Target, molybdopterin synthase subunit MoaD: MTKIHIPTPLRQYTGKQADVQVKGGTVGDALSDLTVKHPDLRRHLYTEEGKLRSFVNVYLNDDDVRYLQKEATAIKDGDSISIVPSIAGGGN

Starting antibody Fv, numbered sequentially along each chain: VH: QVQLQQSGPRLVRPSQTLSLTCAISGDSVSTDYAIWSWIRQSPSRGLEWLGRTVYSSRWHDDYAVSVKSRITVNPDTSRNQFTLQLNSVTPEDTALYYCARMGGYGVIPSGYLAYWGQGTLVTVSS VL: QSALTQPASVSGSPGQSITISCTGTSSNIGNHDEVSWYQQHPDKAPKVLLYEVSKRASGVSSRFSGSKSGNTASLTISGLQAEDQADYHCSSIDKKGRIVFGGGTKLTVL

Backbone model:
Amino acid sequence: MTKIHIPTPLRQYTGKQADVQVKGGTVGDALSDLTVKHPDLRRHLYTEEGKLRSFVNVYLNDDDVRYLQKEATAIKDGDSISIVPSIAGGGN
Amino acid sequence: QVQLQQSGPRLVRPSQTLSLTCAISGDSVSTDYAIWSWIRQSPSRGLEWLGRTVYSSRWHDDYAVSVKSRITVNPDTSRNQFTLQLNSVTPEDTALYYCARMGGYGVIPSGYLAYWGQGTLVTVSS
Amino acid sequence: QSALTQPASVSGSPGQSITISCTGTSSNIGNHDEVSWYQQHPDKAPKVLLYEVSKRASGVSSRFSGSKSGNTASLTISGLQAEDQADYHCSSIDKKGRIVFGGGTKLTVL
Repeated sequence: MTKIHIPTPLRQYTGKQADVQVKGGTVGDALSDLTVKHPDLRRHLYTEEGKLRSFVNVYLNDDDVRYLQKEATAIKDGDSISIVPSIAGGGN
Repeated sequence: QVQLQQSGPRLVRPSQTLSLTCAISGDSVSTDYAIWSWIRQSPSRGLEWLGRTVYSSRWHDDYAVSVKSRITVNPDTSRNQFTLQLNSVTPEDTALYYCARMGGYGVIPSGYLAYWGQGTLVTVSS
Repeated sequence: QSALTQPASVSGSPGQSITISCTGTSSNIGNHDEVSWYQQHPDKAPKVLLYEVSKRASGVSSRFSGSKSGNTASLTISGLQAEDQADYHCSSIDKKGRIVFGGGTKLTVL
């Protein structure tokens, strides 16, 4: 199981939970499991086309996944993921 | 509902500072992750994003490379407004200036300009 | 030079469909969905029509639709009406989250 840390302004969509336990082999799988468990959160993280919003940053154990394999980044039991709203949108 | 009302001079002499104000109603300039932007429009360059300010733990600013050395965007929480200052203007700064607020989903910004001011035509001329 | 390329003008007759293209790079169009379209009538501020490629802003007719393929986004206006005569601007974001615009397209309804 992997823990996803939910930023305070989004906790209204996770039943006020600060951390949500999720399953998956990748960061993308973990985020998908999160949004299955909390469907109202999905529209805040993903576009209708299924891409992560450019103003959402994701960290795996304090490493920005944009500098790893992005959503394909592998995860292990005991890993921690953080969702962080960004004021500087992303590109490659 | 967010509304933006612009004010400022319409004629500025070369080498002076252009200063425009955007008053906000229906929201706070310091609303977390709300992005407040300035855009200009001219026949030769079309729409051109100039810069923005946003509050997230502190104020963060970013500016277009073309004006970065001359521009400042300042929030004013006491008056619920934000301003554009553009130093050392030339006739090429003649344009229709807009303030705008970016859209979003809660605290997650989205890359579109949802609310626009009415526009201020600024002429830079001797 | 505009960061995004649009045709300078397009025209169509009432009832027809027209499409306006907006071409950029992988970093500003291809790799994300932060693509927007604005309608601008003479002497008016731009008004958002579409955001996130295809989502209509509140009150925007379903005659306006958007898509993208590769590095090109498209605005389609079906059932063209006289009031659709306006300038149309595409926009996206760059690597730093800065808004970039196309050069604009003047639509004439004949």

All structures and effects were computed by comparing predicted complexes, and none was measured.

## Candidate 1

VH P109N + VL D33Q was flagged for a predicted loss of affinity. VH P109 had rested against target F55, while VL D33 had hydrogen-bonded to target T47 and formed a salt bridge with K51. The variant could not be placed reliably. Either a polar group beside the aromatic ring or the missing negative charge may have hurt.

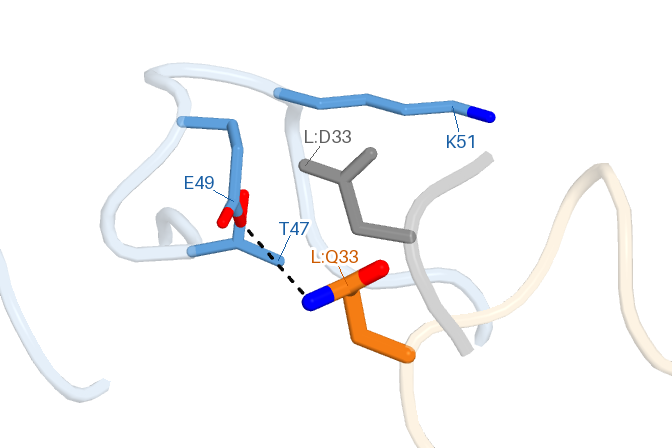
VL D33Q is shown near target T47, E49 and K51, with the old side chain gray, the new one orange and target residues blue. These views use one predicted model apiece and draw its polar contacts as dashes; the description keeps to bonds found in a majority of the models.

## Candidate 2

The VH V54M + VH H60W variant's modelled grip was looser than that of the template, still the starting design. Both original residues had lain against target I87. No dependable pose emerged, perhaps because two larger side chains crowded that isoleucine.

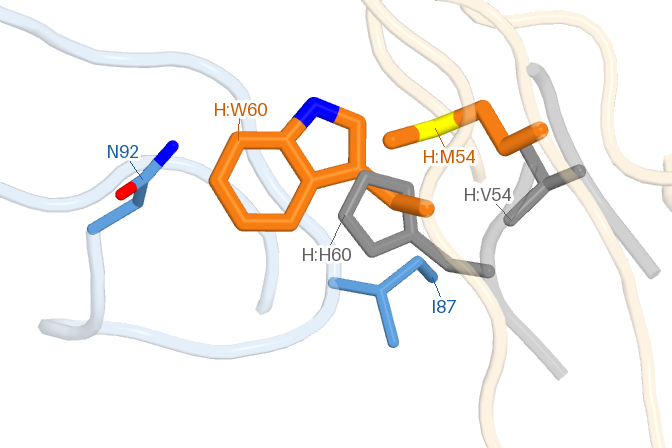
VH V54M + VH H60W is shown with target I87 and N92.

## Candidate 3

With VH Y105I, predicted binding came out far stronger, and this became the template. The CDR-H3 tyrosine had touched target H44 and R53, with a backbone hydrogen bond to H44. Isoleucine lost that bond but kept both neighbours and added target R43. A compact, branched side chain may have fitted better against their nonpolar portions.

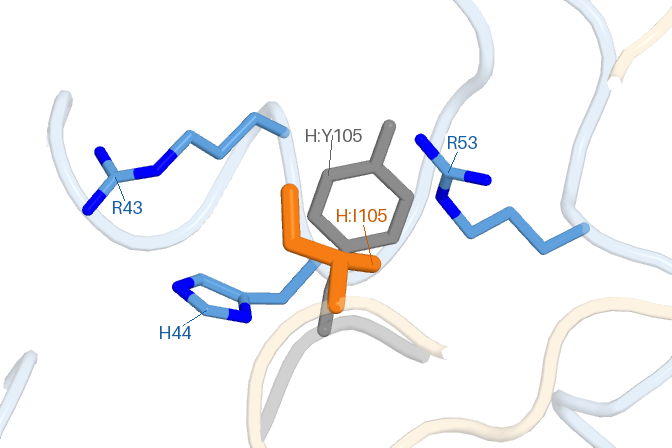
VH Y105I is shown with target R43, H44 and R53.

## Candidate 4

What VL H32L produced was much weaker predicted binding. The CDR-L1 histidine had lain against G91 in the target's tail, and the variant had no reliable pose. That modest contact did not explain so large a loss.

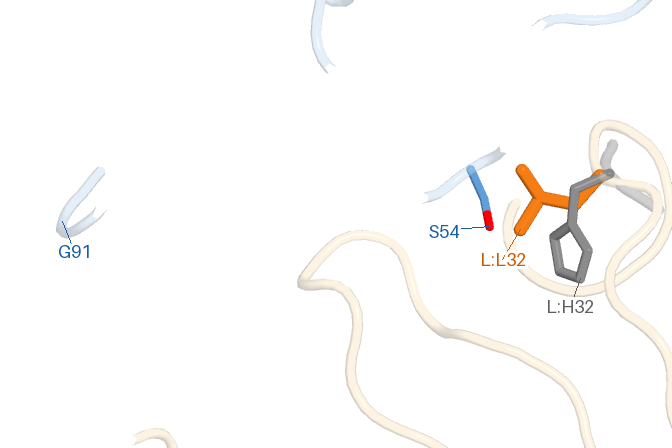
VL H32L is shown with target S54 and G91.

## Candidate 5

It seemed that VH I108Y left computed affinity far lower. The CDR-H3 isoleucine had nestled among target R53, F55, V56 and P85. The variant could not be positioned with confidence, suggesting that this largely hydrophobic pocket did not accommodate a bigger ring with a polar tip.

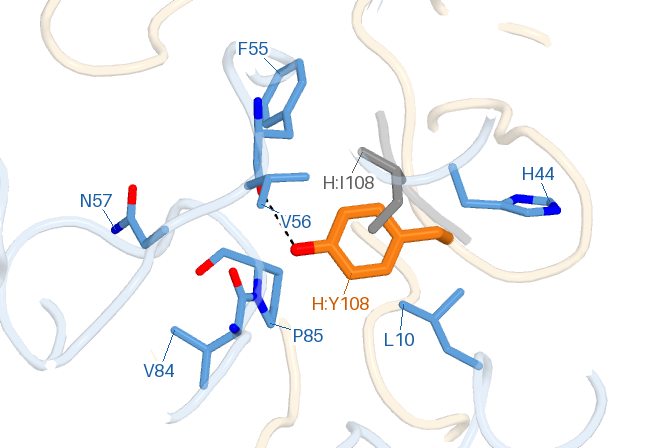
VH I108Y is shown with target residues including F55, V56 and P85.

## Candidate 6

The VL K55R + VL K95G mutant was expected to bind more avidly than the template and replaced it. In CDR-L2, VL K55 had sat near the like charge of target R53, whereas arginine formed a salt bridge with target E48. In CDR-L3, VL position 95 only grazed the target's tail before and after. Hydrogen bonds also appeared from the VL N31 backbone to target K51 and from VL H32 to target S54. Neither mutation could be credited alone.

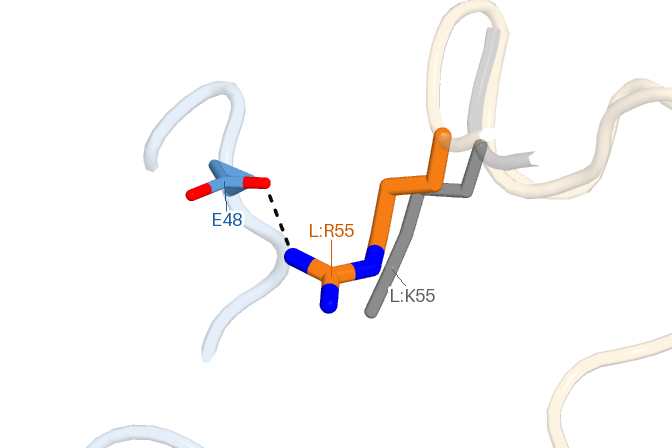
VL K55R is shown with target E48.

## Candidate 7

VL H32L + VL R55L drew a flag for lower predicted affinity. VL L32 touched target G91 instead of hydrogen-bonding to S54, and VL L55 stayed against target E48 without the salt bridge. Hydrogen bonds from VL N31 to target K51 and from VL E34 to the target S54 backbone also vanished, although VL D33 gained a salt bridge with K51. The leucines probably suited this polar surface poorly.

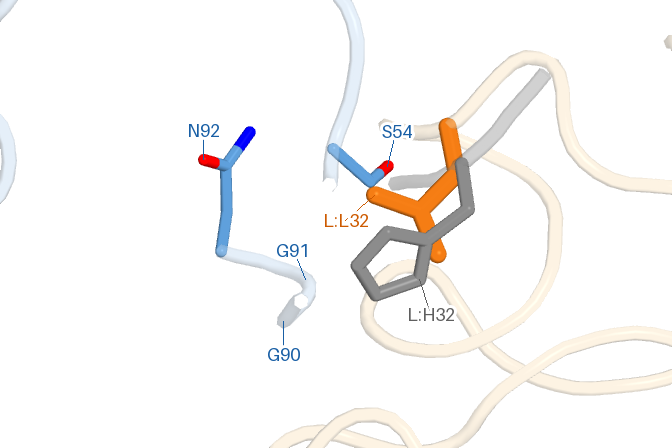
VL H32L is shown with target S54, G90, G91 and N92.

## Candidate 8

The VH P109F variant's predicted grip was far looser than the template's. Proline had leaned on target F55, and its replacement gave no trustworthy pose. As with asparagine earlier, CDR-H3 may have missed proline's compact ring and backbone restraint.

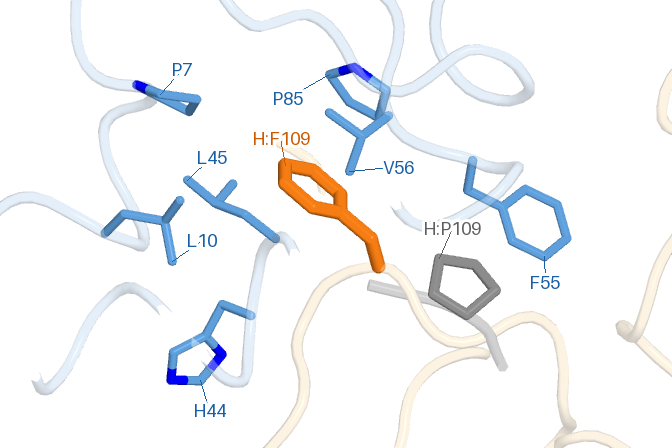
VH P109F is shown with target residues including L10, H44 and F55.

## Candidate 9

With VH I105P, modelled binding came out much weaker. Isoleucine had contacted target R43 and H44, and the variant could not be placed reliably. Proline has less reach and no backbone NH, so it may have both reduced packing and distorted the loop.

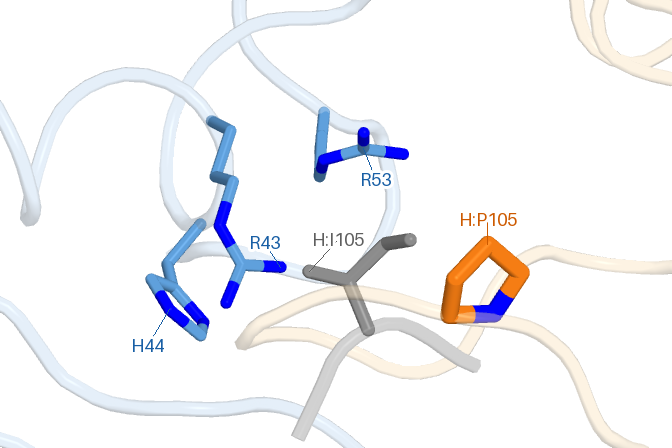
VH I105P is laid onto the template's pose beside target R43, H44 and R53.

## Candidate 10

What VL R55S produced was essentially unaltered predicted binding, and the template kept arginine. Serine only brushed target E48, so the salt bridge appeared dispensable. The gain in candidate 6 may instead have come from removing either lysine or both.

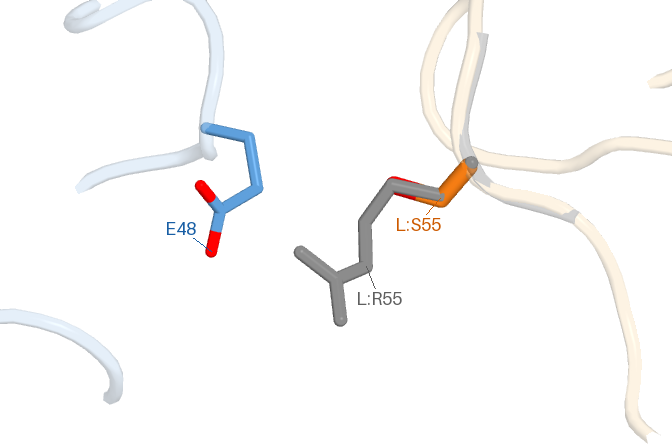
VL R55S is shown with target E48.

## Candidate 11

VH I108L appeared to leave predicted affinity lower. Isoleucine had touched target H44, R53, F55, V56 and P85, while leucine reached only target L10 and P85. The two are the same size, so the pocket seemed sensitive to where the side chain branched.

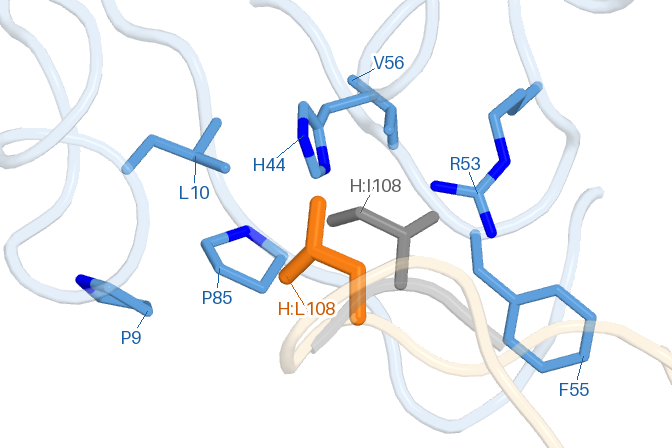
VH I108L is shown with target residues including L10, F55, V56 and P85.

## Candidate 12

The VH I105Y revertant was expected to bind far less avidly than the template. Tyrosine kept isoleucine's contacts with target R43 and H44, hydrogen-bonded to both and reached target R53, while VL D33 gained a salt bridge with target K51. These added contacts did not explain the loss, but the preference for isoleucine matched candidate 3.

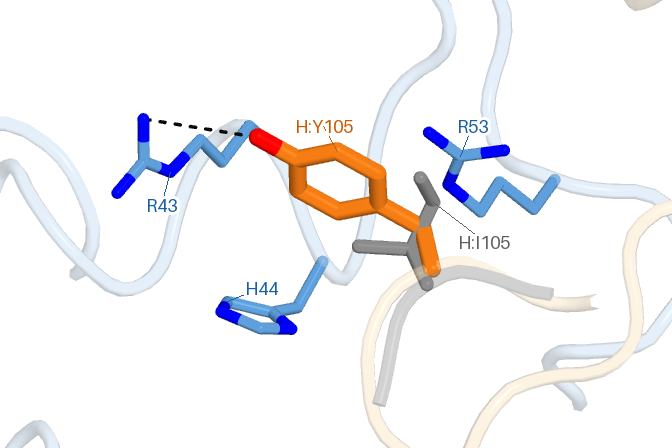
VH I105Y is shown with target R43, H44 and R53.

## Candidate 13

The flag on VH V107Q + VL D33E was a predicted affinity loss. VH Q107 still touched target P9, placing a polar side chain against a nonpolar ring. The longer VL E33 formed a salt bridge with target K51 but lost the hydrogen bond to T47 and the contact with E49. Elsewhere, the backbones of VH I108 and P109 gained bonds to target R53, and VL R55 bonded to the target Y46 backbone. VL N31, H32 and I93 lost their respective contacts with target K51, S54 and F55. Either mutation could have been responsible.

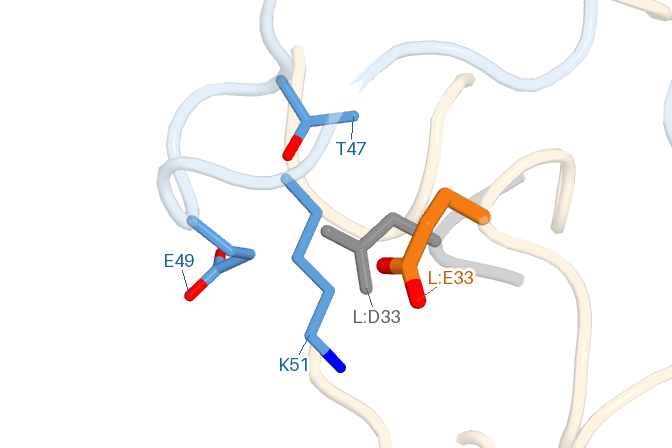
VL D33E is shown with target T47, E49 and K51.

## Candidate 14

The VL K96Q variant's computed grip was about as tight as before, and the template stayed. Both side chains skimmed target A88 and G89, with glutamine also grazing N92. Charge at this peripheral CDR-L3 position apparently mattered little.

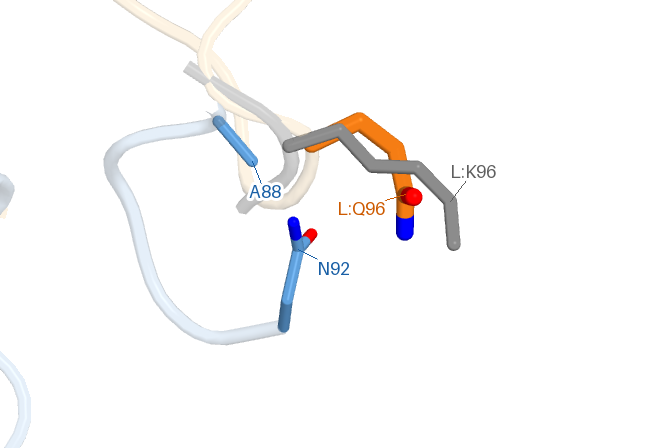
VL K96Q is shown with target A88 and N92.

## Candidate 15

With VL N31Q + VL E34F, predicted binding came out far weaker. The VL N31 backbone had hydrogen-bonded to target K51, and VL E34 to both the backbone and side chain of target S54. No reliable pose emerged. Phenylalanine's ring could not supply glutamate's bonds, a plausible cause, although neither mutation was tried alone.

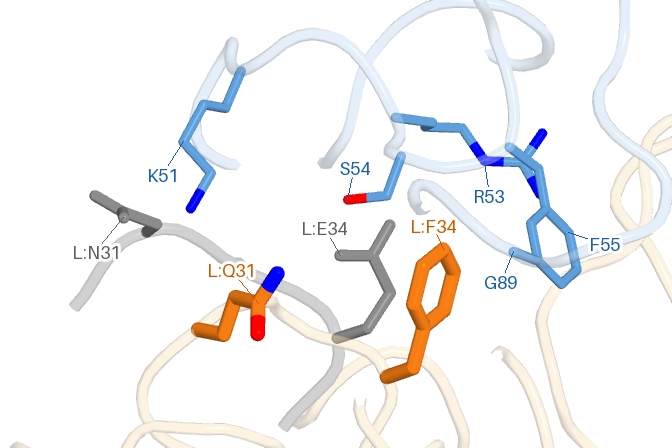
VL N31Q + VL E34F is shown with target residues including K51, S54 and F55.

## Candidate 16

What VL G97L produced was tighter predicted binding, and it was carried forward. The CDR-L3 glycine had made only a backbone-to-backbone hydrogen bond with target A88. Leucine instead lay across target S54, F55 and S86 through G89, probably filling space that glycine had left empty. The backbones of VH I108 and P109 also gained hydrogen bonds to target R53.

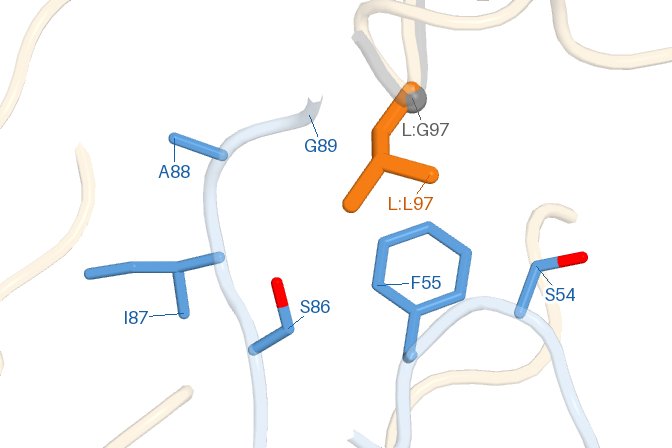
VL G97L is shown with target S54, F55 and S86 through G89.

## Overall best

The best design carried VH Y105I + VL K55R + VL K95G + VL G97L and ranked far above the start, with a confidently predicted interface.

Its sequence: VH: QVQLQQSGPRLVRPSQTLSLTCAISGDSVSTDYAIWSWIRQSPSRGLEWLGRTVYSSRWHDDYAVSVKSRITVNPDTSRNQFTLQLNSVTPEDTALYYCARMGGIGVIPSGYLAYWGQGTLVTVSS VL: QSALTQPASVSGSPGQSITISCTGTSSNIGNHDEVSWYQQHPDKAPKVLLYEVSRRASGVSSRFSGSKSGNTASLTISGLQAEDQADYHCSSIDGKLRIVFGGGTKLTVL

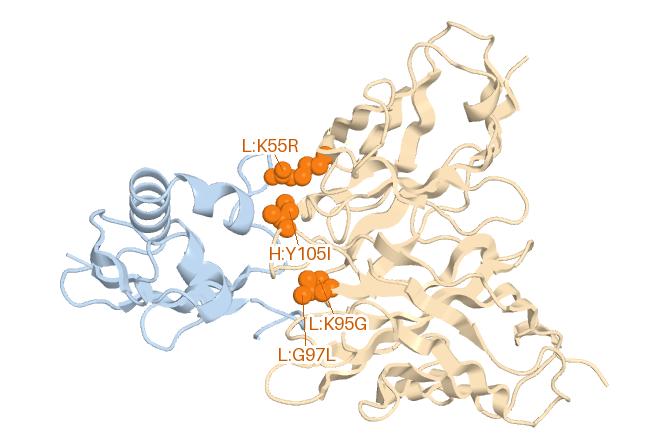
The whole complex is shown with the target pale blue, the binder pale orange and side chains that differ from the start as orange spheres.

## What the predictions favored

The predictions favored closely fitted nonpolar side chains around target F55, V56 and P85: isoleucine at VH 108, proline at VH 109 and leucine at VL 97, alongside VH M102 and VL I93. Isoleucine was preferred at VH 105, against target R43 and H44. VH Y33, R52, V54 and H60 surrounded target I87, and enlarging the last two together was disfavored.

Along target T47 to S54, the preferred designs kept polar partners in VL H32, D33 and E34, though the evidence for the last two came from paired mutations. VL 55 tolerated serine, and VL 96 glutamine. The changes to avoid were aromatic bulk at VH 105, 108 or 109, proline at VH 105, leucine at VH 108, and hydrophobic replacements for the CDR-L1 residues that hydrogen-bonded to target S54.